A minibinder for a bacterial DUF937 protein, swap by swap

The target is a bacterial DUF937 domain-containing protein.

Target sequence: MSLMDFLQNAASALGGNPEQQVDHIAQNAPEGALGQLLAGAFHSDQTPAFGNMVGELFGQSSGAQQAGMLNQLLATLGPAVLSGAAGGALGNLLQPGATQVTPEQASQLSPAQVQEIATHAEQVHPGIVDQIAGFYAQHPTLVKTIGSAALAIALAKFKEHQQG

Starting binder: HHRRRRRRLEELAYMIFLSFLPPANQRRIALRLRFLMRRELRRRGASRRTFRRLDRMVRRFLRRHARARSEAEKSAHFFDFLLEFARFVEAN

Here is the predicted structure of the unmutated complex.
Amino acid sequence: MSLMDFLQNAASALGGNPEQQVDHIAQNAPEGALGQLLAGAFHSDQTPAFGNMVGELFGQSSGAQQAGMLNQLLATLGPAVLSGAAGGALGNLLQPGATQVTPEQASQLSPAQVQEIATHAEQVHPGIVDQIAGFYAQHPTLVKTIGSAALAIALAKFKEHQQG
Amino acid sequence: HHRRRRRRLEELAYMIFLSFLPPANQRRIALRLRFLMRRELRRRGASRRTFRRLDRMVRRFLRRHARARSEAEKSAHFFDFLLEFARFVEAN
């Protein structure tokens, strides 16, 4: 029995529909609690690597939120440190001397490119993990949207797994 | 590799959402997980030490959860429990 099988079987004993549970949680999540859980998840060895999670969160973010997250990385590490990651994807978007990206520039990056950028950032400066968790914690609407999207991904993979 | 990373992301997402359920539901899930895992351990012929590890994990969580002063603290304790449970499943 997989971890997901245990979790879903245990949750099904409460009754209700997982999609209705997601809607309820999205509307009623305690202020700040999701951000604290994200920080814990970013540090856990039982969760996806930090870069993977940031890449998926990036794909669910608005252009302004995407730029905000990338500009947090740039402010902490500088463009020189990040310019080589993901085949130079971030460095190629930055004009000479620029230290920030626009929402339009941020939206050109794929989740996979952001995963590589975030992975590199963590390797160079492990403290970036807490800063990025703090960024997402300051955006309650994004935190709710991300949690709902993450659950939708988990349900889709669970259905796919049942076929195999 | 790729499939394992995506599966862990999905598991993380689900554990996060379970941690926003009401505290009573968090406790019910923990007890149900113990039941399901004990049944699986019995089927596998697991050692008495393994059963005791599971029971201690759940008992510790229930104590910390009951003593917590806010729903946010209760959710944090429940999420920590889910991460411990995940390690337990992987090891067994």

All structures and binding outcomes here are computed predictions, not measurements.

Against the starting design, our first lead, the L12S/F17N variant is predicted to tie on affinity. Both swaps sit in the binder's helix 1. L12 rests against target A41, T47, P48 and M53, whereas serine keeps only T47. Binder F17 meets target V22, I25, G147 and L151, while asparagine merely grazes that area. New contacts elsewhere, including binder I16 with target L37, may offset the lost hydrophobic surface. Neither swap is kept.

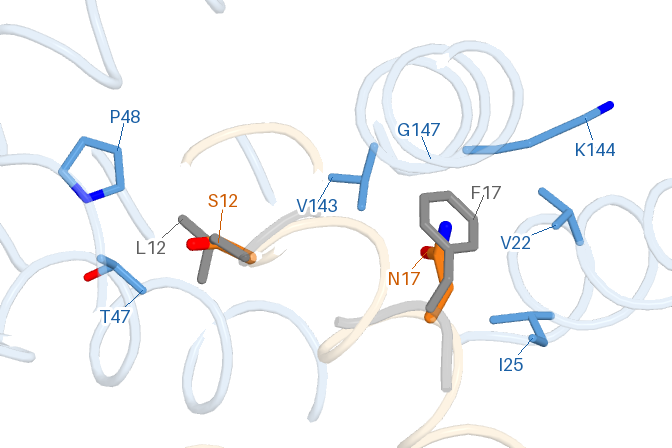
F17N and L12S, with old side chains in gray, new ones in orange, and target residues including V22, I25, T47 and P48 in blue. Here and below, any dashes link polar atoms that lie close in one sampled model; the text follows the consensus of the predictions, so the two can differ.

The F20V form of the binder is modelled to grip the target about as tightly as the current lead. In helix 1, F20 spreads across target I25, A29, A33, L34 and L37. The smaller valine reaches only A29, while binder I16 picks up target L37. Giving up the ring at so little cost suggests that it contributes less than its contacts imply. The lead is unchanged.

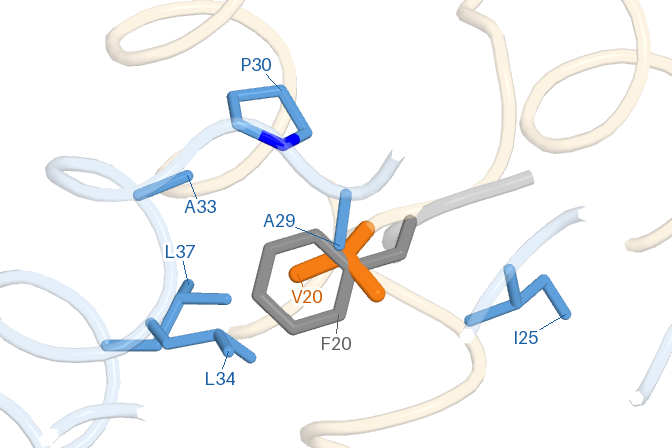
F20V among target I25, A29, A33, L34 and L37.

Carrying R32Q, the binder forms a predicted interaction that roughly matches that of the current lead. Arginine and glutamine at this helix 2 position both lie against target A10 and A13. Alanine side chains offer nothing for a charge to pair with, so the nonpolar stem that both residues share may be enough. The swap is dropped.

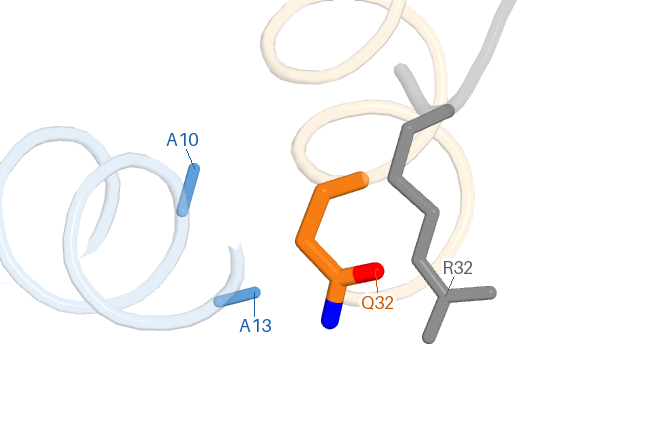
R32Q beside target A10 and A13.

The expected effect of F17Y/I29R on affinity is strongly detrimental. The variant cannot be placed reliably on the target, so there are no new contacts to read. In the current lead, F17 touches target V22, I25, G147 and L151, and I29 in helix 2 sits against target A10, A11 and L14. Both swaps bring polar groups to nonpolar surfaces, arginine with a full charge, but this variant alone cannot divide the blame. Both are discarded.

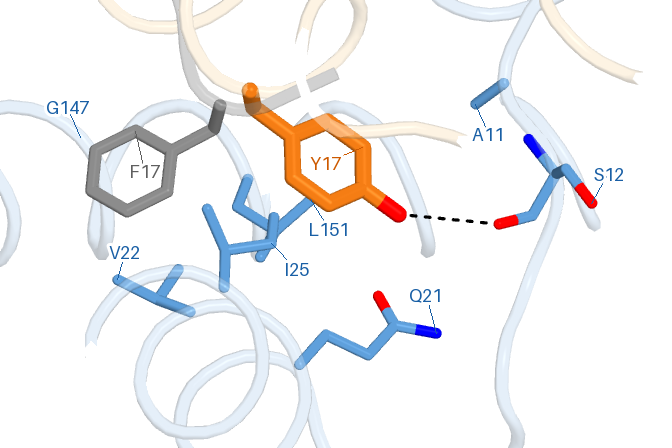
F17Y with target residues including Q21, V22, I25 and L151.

F20L is worth a look, because it improves predicted binding. Leucine keeps target I25 and L37 from the patch that phenylalanine covers. Meanwhile, the binder's helix 4 gains contacts, E71 with target P30, A72 with target A33 and L83 with target Q46, although binder L12 loses target A41. Leucine may offer more reach than valine while letting the binder settle more comfortably than the rigid ring does. This variant becomes the current lead.

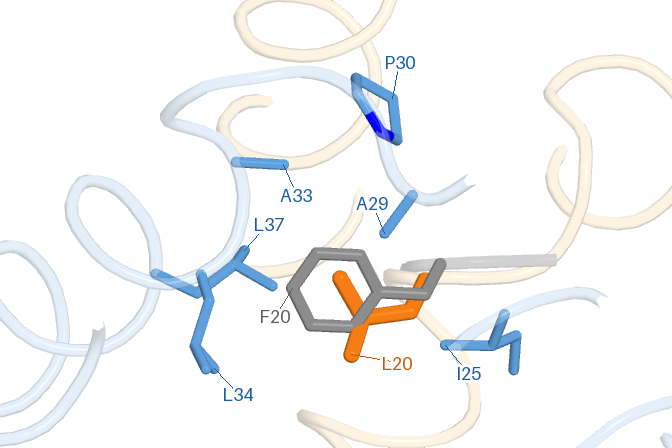
F20L among target I25, A29, P30, A33, L34 and L37.

My read on F17Y alone is probably no real difference in predicted affinity. Tyrosine stays against target V22 and I25, loses L151 and forms a hydrogen bond to target Q21, apparently an even trade. A polar group must give up water to make such a bond, so the net gain can be small. The tie also points to I29R as the likelier culprit in the earlier pair, although the lead has since gained F20L. F17 stays.

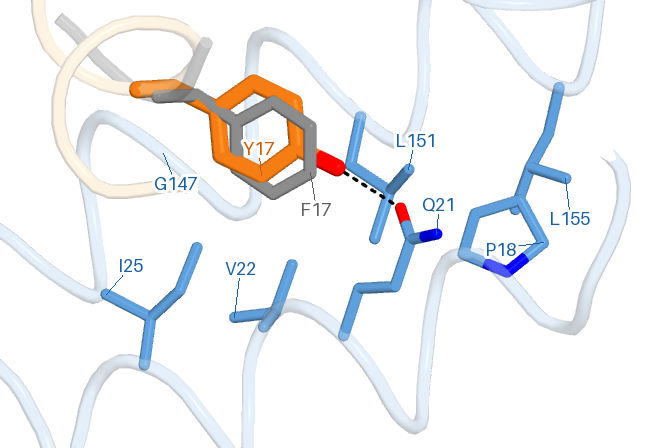
F17Y near target Q21, V22, I25 and L151.

Against the current lead, the F85Y variant ties on computed affinity. F85 in helix 4 touches target L3 and F6, and tyrosine retains only F6. Target L3 also loses binder E11 but gains binder V89. The added hydroxyl seems to reshuffle the packing around this hydrophobic patch without improving it, and the swap is not kept.

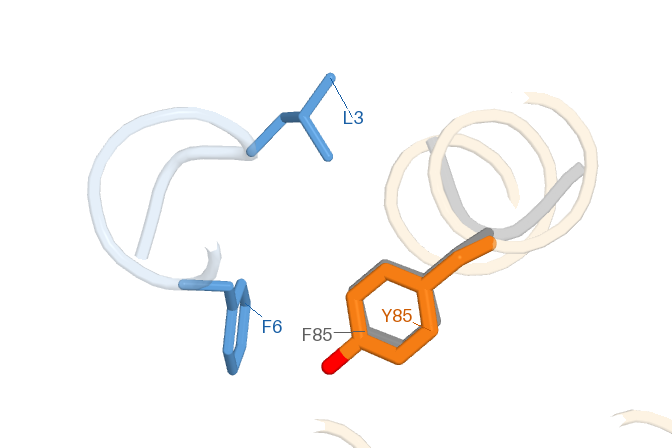
F85Y beside target L3 and F6.

The E11I/R32F form is predicted to hold the target about as tightly as the current lead. In helix 1, isoleucine meets target L3 and M4, just as glutamate does. In helix 2, phenylalanine adds target N9 to arginine's A10 and A13. Binder F17 and V89 gain contacts, but binder E71 and A72 let go of target P30 and A33. Making these positions more hydrophobic together brings no evident reward, so the lead stands.

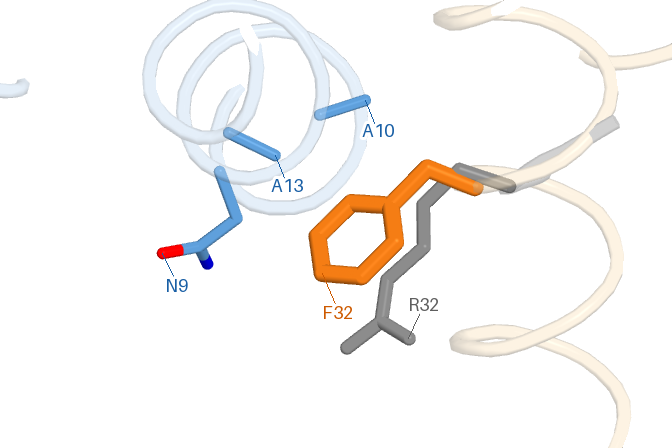
R32F with target N9, A10 and A13.

With N25D, the modelled interaction is on a par with that of the current lead. This helix 2 residue leans on target L14 whether it is asparagine or aspartate. The two are nearly the same shape, and the new negative charge appears to find neither a partner nor a penalty. N25 is retained.

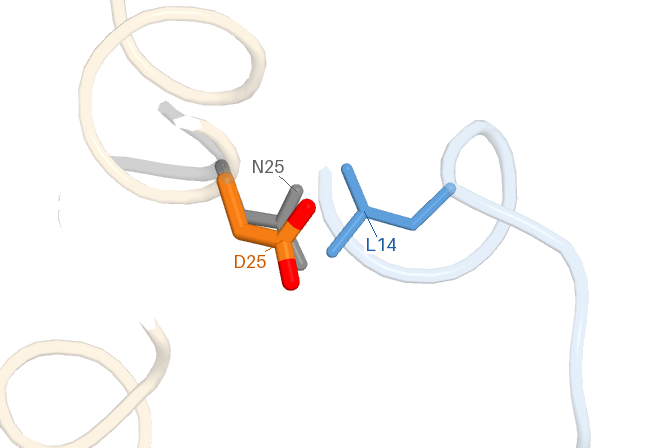
N25D next to target L14.

The predicted effect of L9M on affinity is beneficial. In the current lead, L9 in helix 1 touches only target E56, whereas methionine also reaches P48 and M53. Nearby, binder R8 gains a hydrogen bond to the backbone of target Q46, while binder L83 loses its contact with that residue. Methionine is longer and more flexible than leucine, which plausibly lets it follow this surface more closely. L9M joins F20L in the current lead.

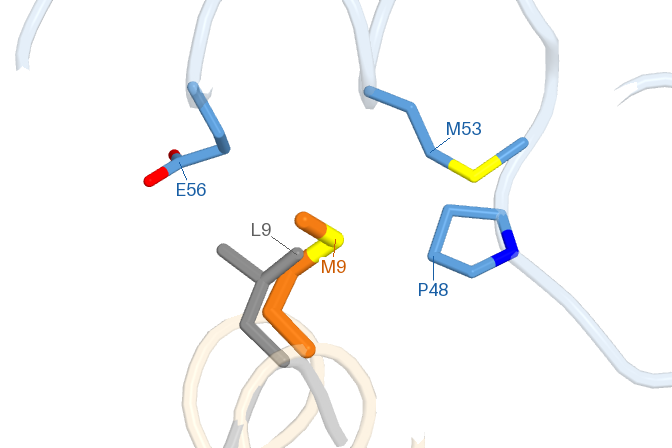
L9M with target P48, M53 and E56.

L36F deserves a look, because it leaves computed binding about where it is. Leucine and phenylalanine at this helix 2 position both contact target F6, N9 and A10, so the ring finds no new partner. Binder R32 gains hydrogen bonds to the backbone of target N9 and A10 but leaves A13, and binder R8 loses its bond to target Q46. These changes may cancel, and L36 stays.

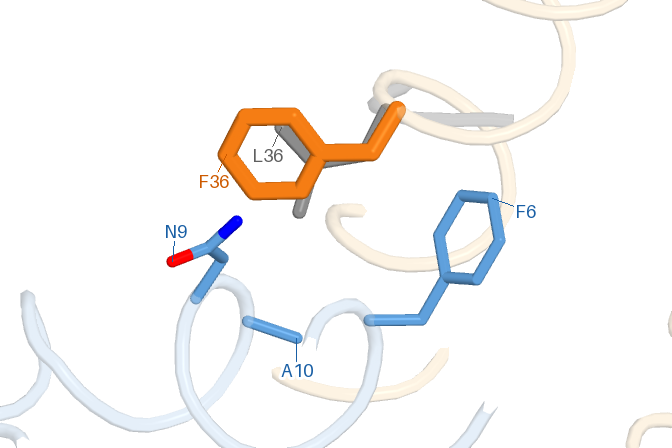
L36F against target F6, N9 and A10.

My read on I16A/A72V is probably a large loss in predicted affinity. The binder shifts on the target. Position 16 in helix 1 moves from target I146 to L151, and position 72 in helix 4 from target A33 to F158. Despite some new contacts, binder M9 loses target M53 and E56, and binder R8 loses its hydrogen bond to target Q46. Shrinking I16 may remove support for the original arrangement, but neither swap is tested alone. The variant is discarded.

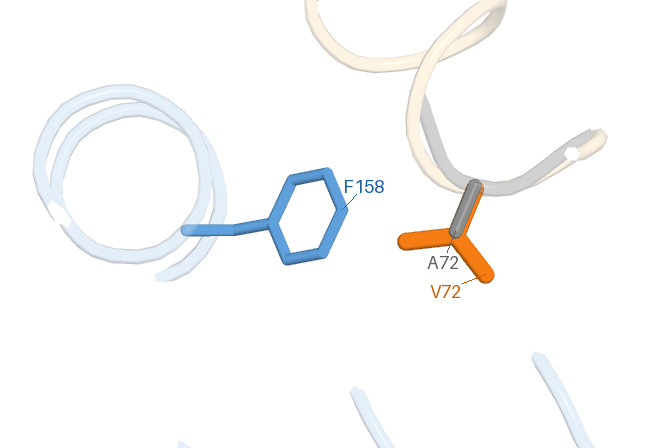
A72V near target F158, with the old binder overlaid on the new pose.

Against the current lead, the R5L/A72V variant wins on predicted affinity by a wide margin. R5 in helix 1 gives up a salt bridge with target E56, and leucine instead nestles against target P48, N52 and E56. Valine at binder position 72 keeps target A33 and adds Q36, while binder M9 gains target L57. Exposed salt bridges are often worth little in water, so broader packing could outweigh the loss. We cannot credit either swap alone, but V72 is evidently compatible with a favorable model, which casts more suspicion on I16A in the previous variant. R5L and A72V both enter the current lead.

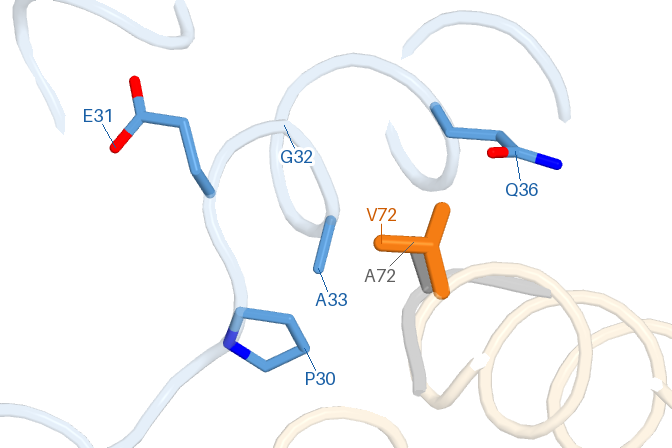
A72V with target residues including P30, A33 and Q36.

The F17A form is expected to grip the target about as tightly as the current lead. Removing the ring leaves only a glancing touch on target I25, where F17 rests on both V22 and I25, and binder L83 gains target T47. Together with the tyrosine tie and the paired asparagine tie, this suggests that position 17 contributes little, however substantial its ring looks. The swap is not carried forward.

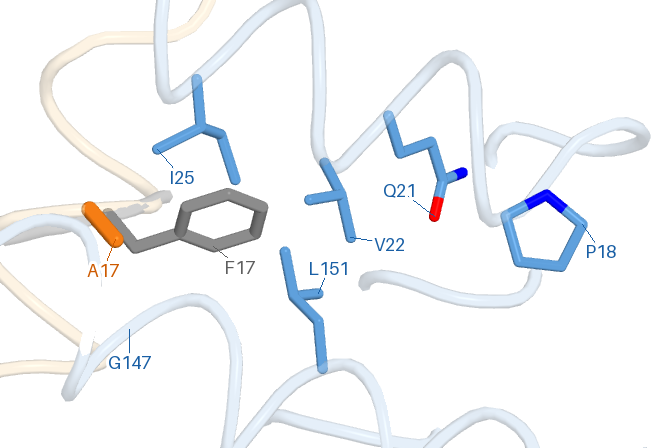
F17A near target Q21, V22, I25 and L151.

Carrying E84Y, the binder makes an interaction of much the same computed strength as the current lead's. E84 in helix 4 only brushes target Q46, while tyrosine lies against it more fully, and binder L83 gains target T47. A ring laid on a flexible, polar glutamine may bury too little nonpolar surface to matter. E84 remains.

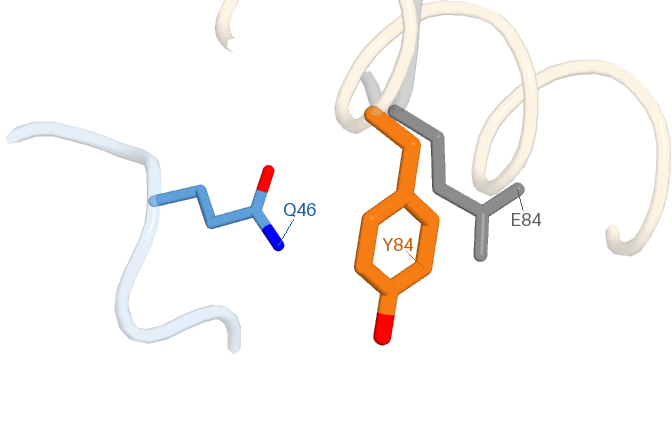
E84Y beside target Q46.

The modelled effect of L12F on affinity is severely detrimental. Both side chains touch target T47 and P48 from helix 1, and binder L83 gains target Q46, so the contacts do not explain the drop. Since the small serine is tolerated here alongside F17N in the starting design, one possibility is that the site lacks room for a rigid ring. The lead keeps L12.

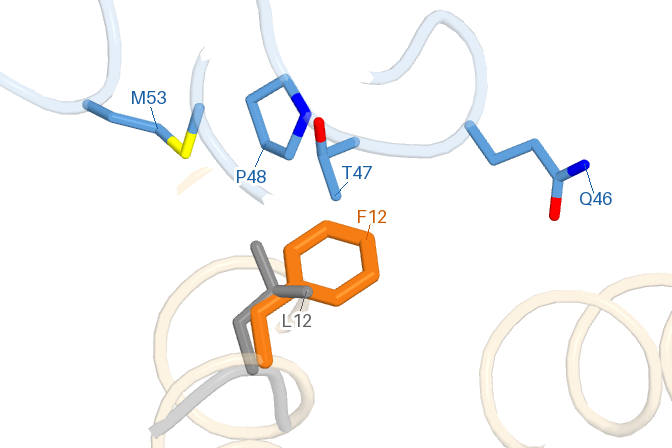
L12F among target Q46, T47, P48 and M53.

L20F is worth a look, because it sharply impairs predicted binding. In the current lead, L20 contacts target I25, A33, L34 and L37. Restoring phenylalanine keeps them all and adds A29, yet binder I16 and S19 lose target L37, and binder V72 loses target Q36. The ring seems to gain its contacts at the expense of other binder residues, which agrees with the earlier preference for leucine. L20 stays.

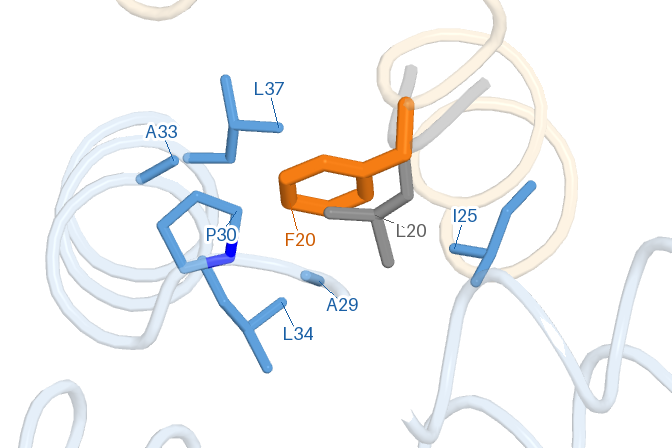
L20F among target I25, A29, A33, L34 and L37.

The best design overall is R5L/L9M/F20L/A72V, which has a confidently modelled interface and is predicted to bind far better than the starting design.

Final binder: HHRRLRRRMEELAYMIFLSLLPPANQRRIALRLRFLMRRELRRRGASRRTFRRLDRMVRRFLRRHARARSEVEKSAHFFDFLLEFARFVEAN

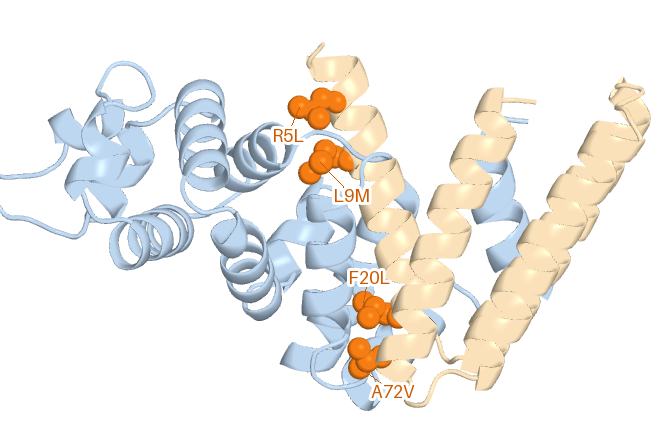
The whole final complex, with the target in pale blue, the binder in pale orange and side chains that differ from the start as orange spheres.

The predictions favor a largely hydrophobic interface with side chains sized to their sites. The clearest preferences are leucine at binder position 20, against target I25, A33, L34 and L37, and flexible methionine at position 9, against target M53, E56 and L57. Leucine at binder position 5, by target P48, N52 and E56, and valine at 72, by target A33 and Q36, are favored as a pair. Binder Y14, M15, L18, I29, L33, L36 and F85 cover the target helix running from L3 to L14, although Y14, M15, L18 and L33 are never varied.

The predictions argue against phenylalanine at binder positions 12 and 20. Less directly, since the evidence comes from paired swaps, they favor keeping isoleucine over alanine at 16 and over charged arginine at 29. Binder positions 17 and 32 accept quite different side chains, and the swaps tried at 11, 25, 36, 84 and 85 bring no predicted gain. On this target, the models favor aliphatic side chains that fit without crowding their neighbors, while extra aromatic bulk earns nothing where it is tried.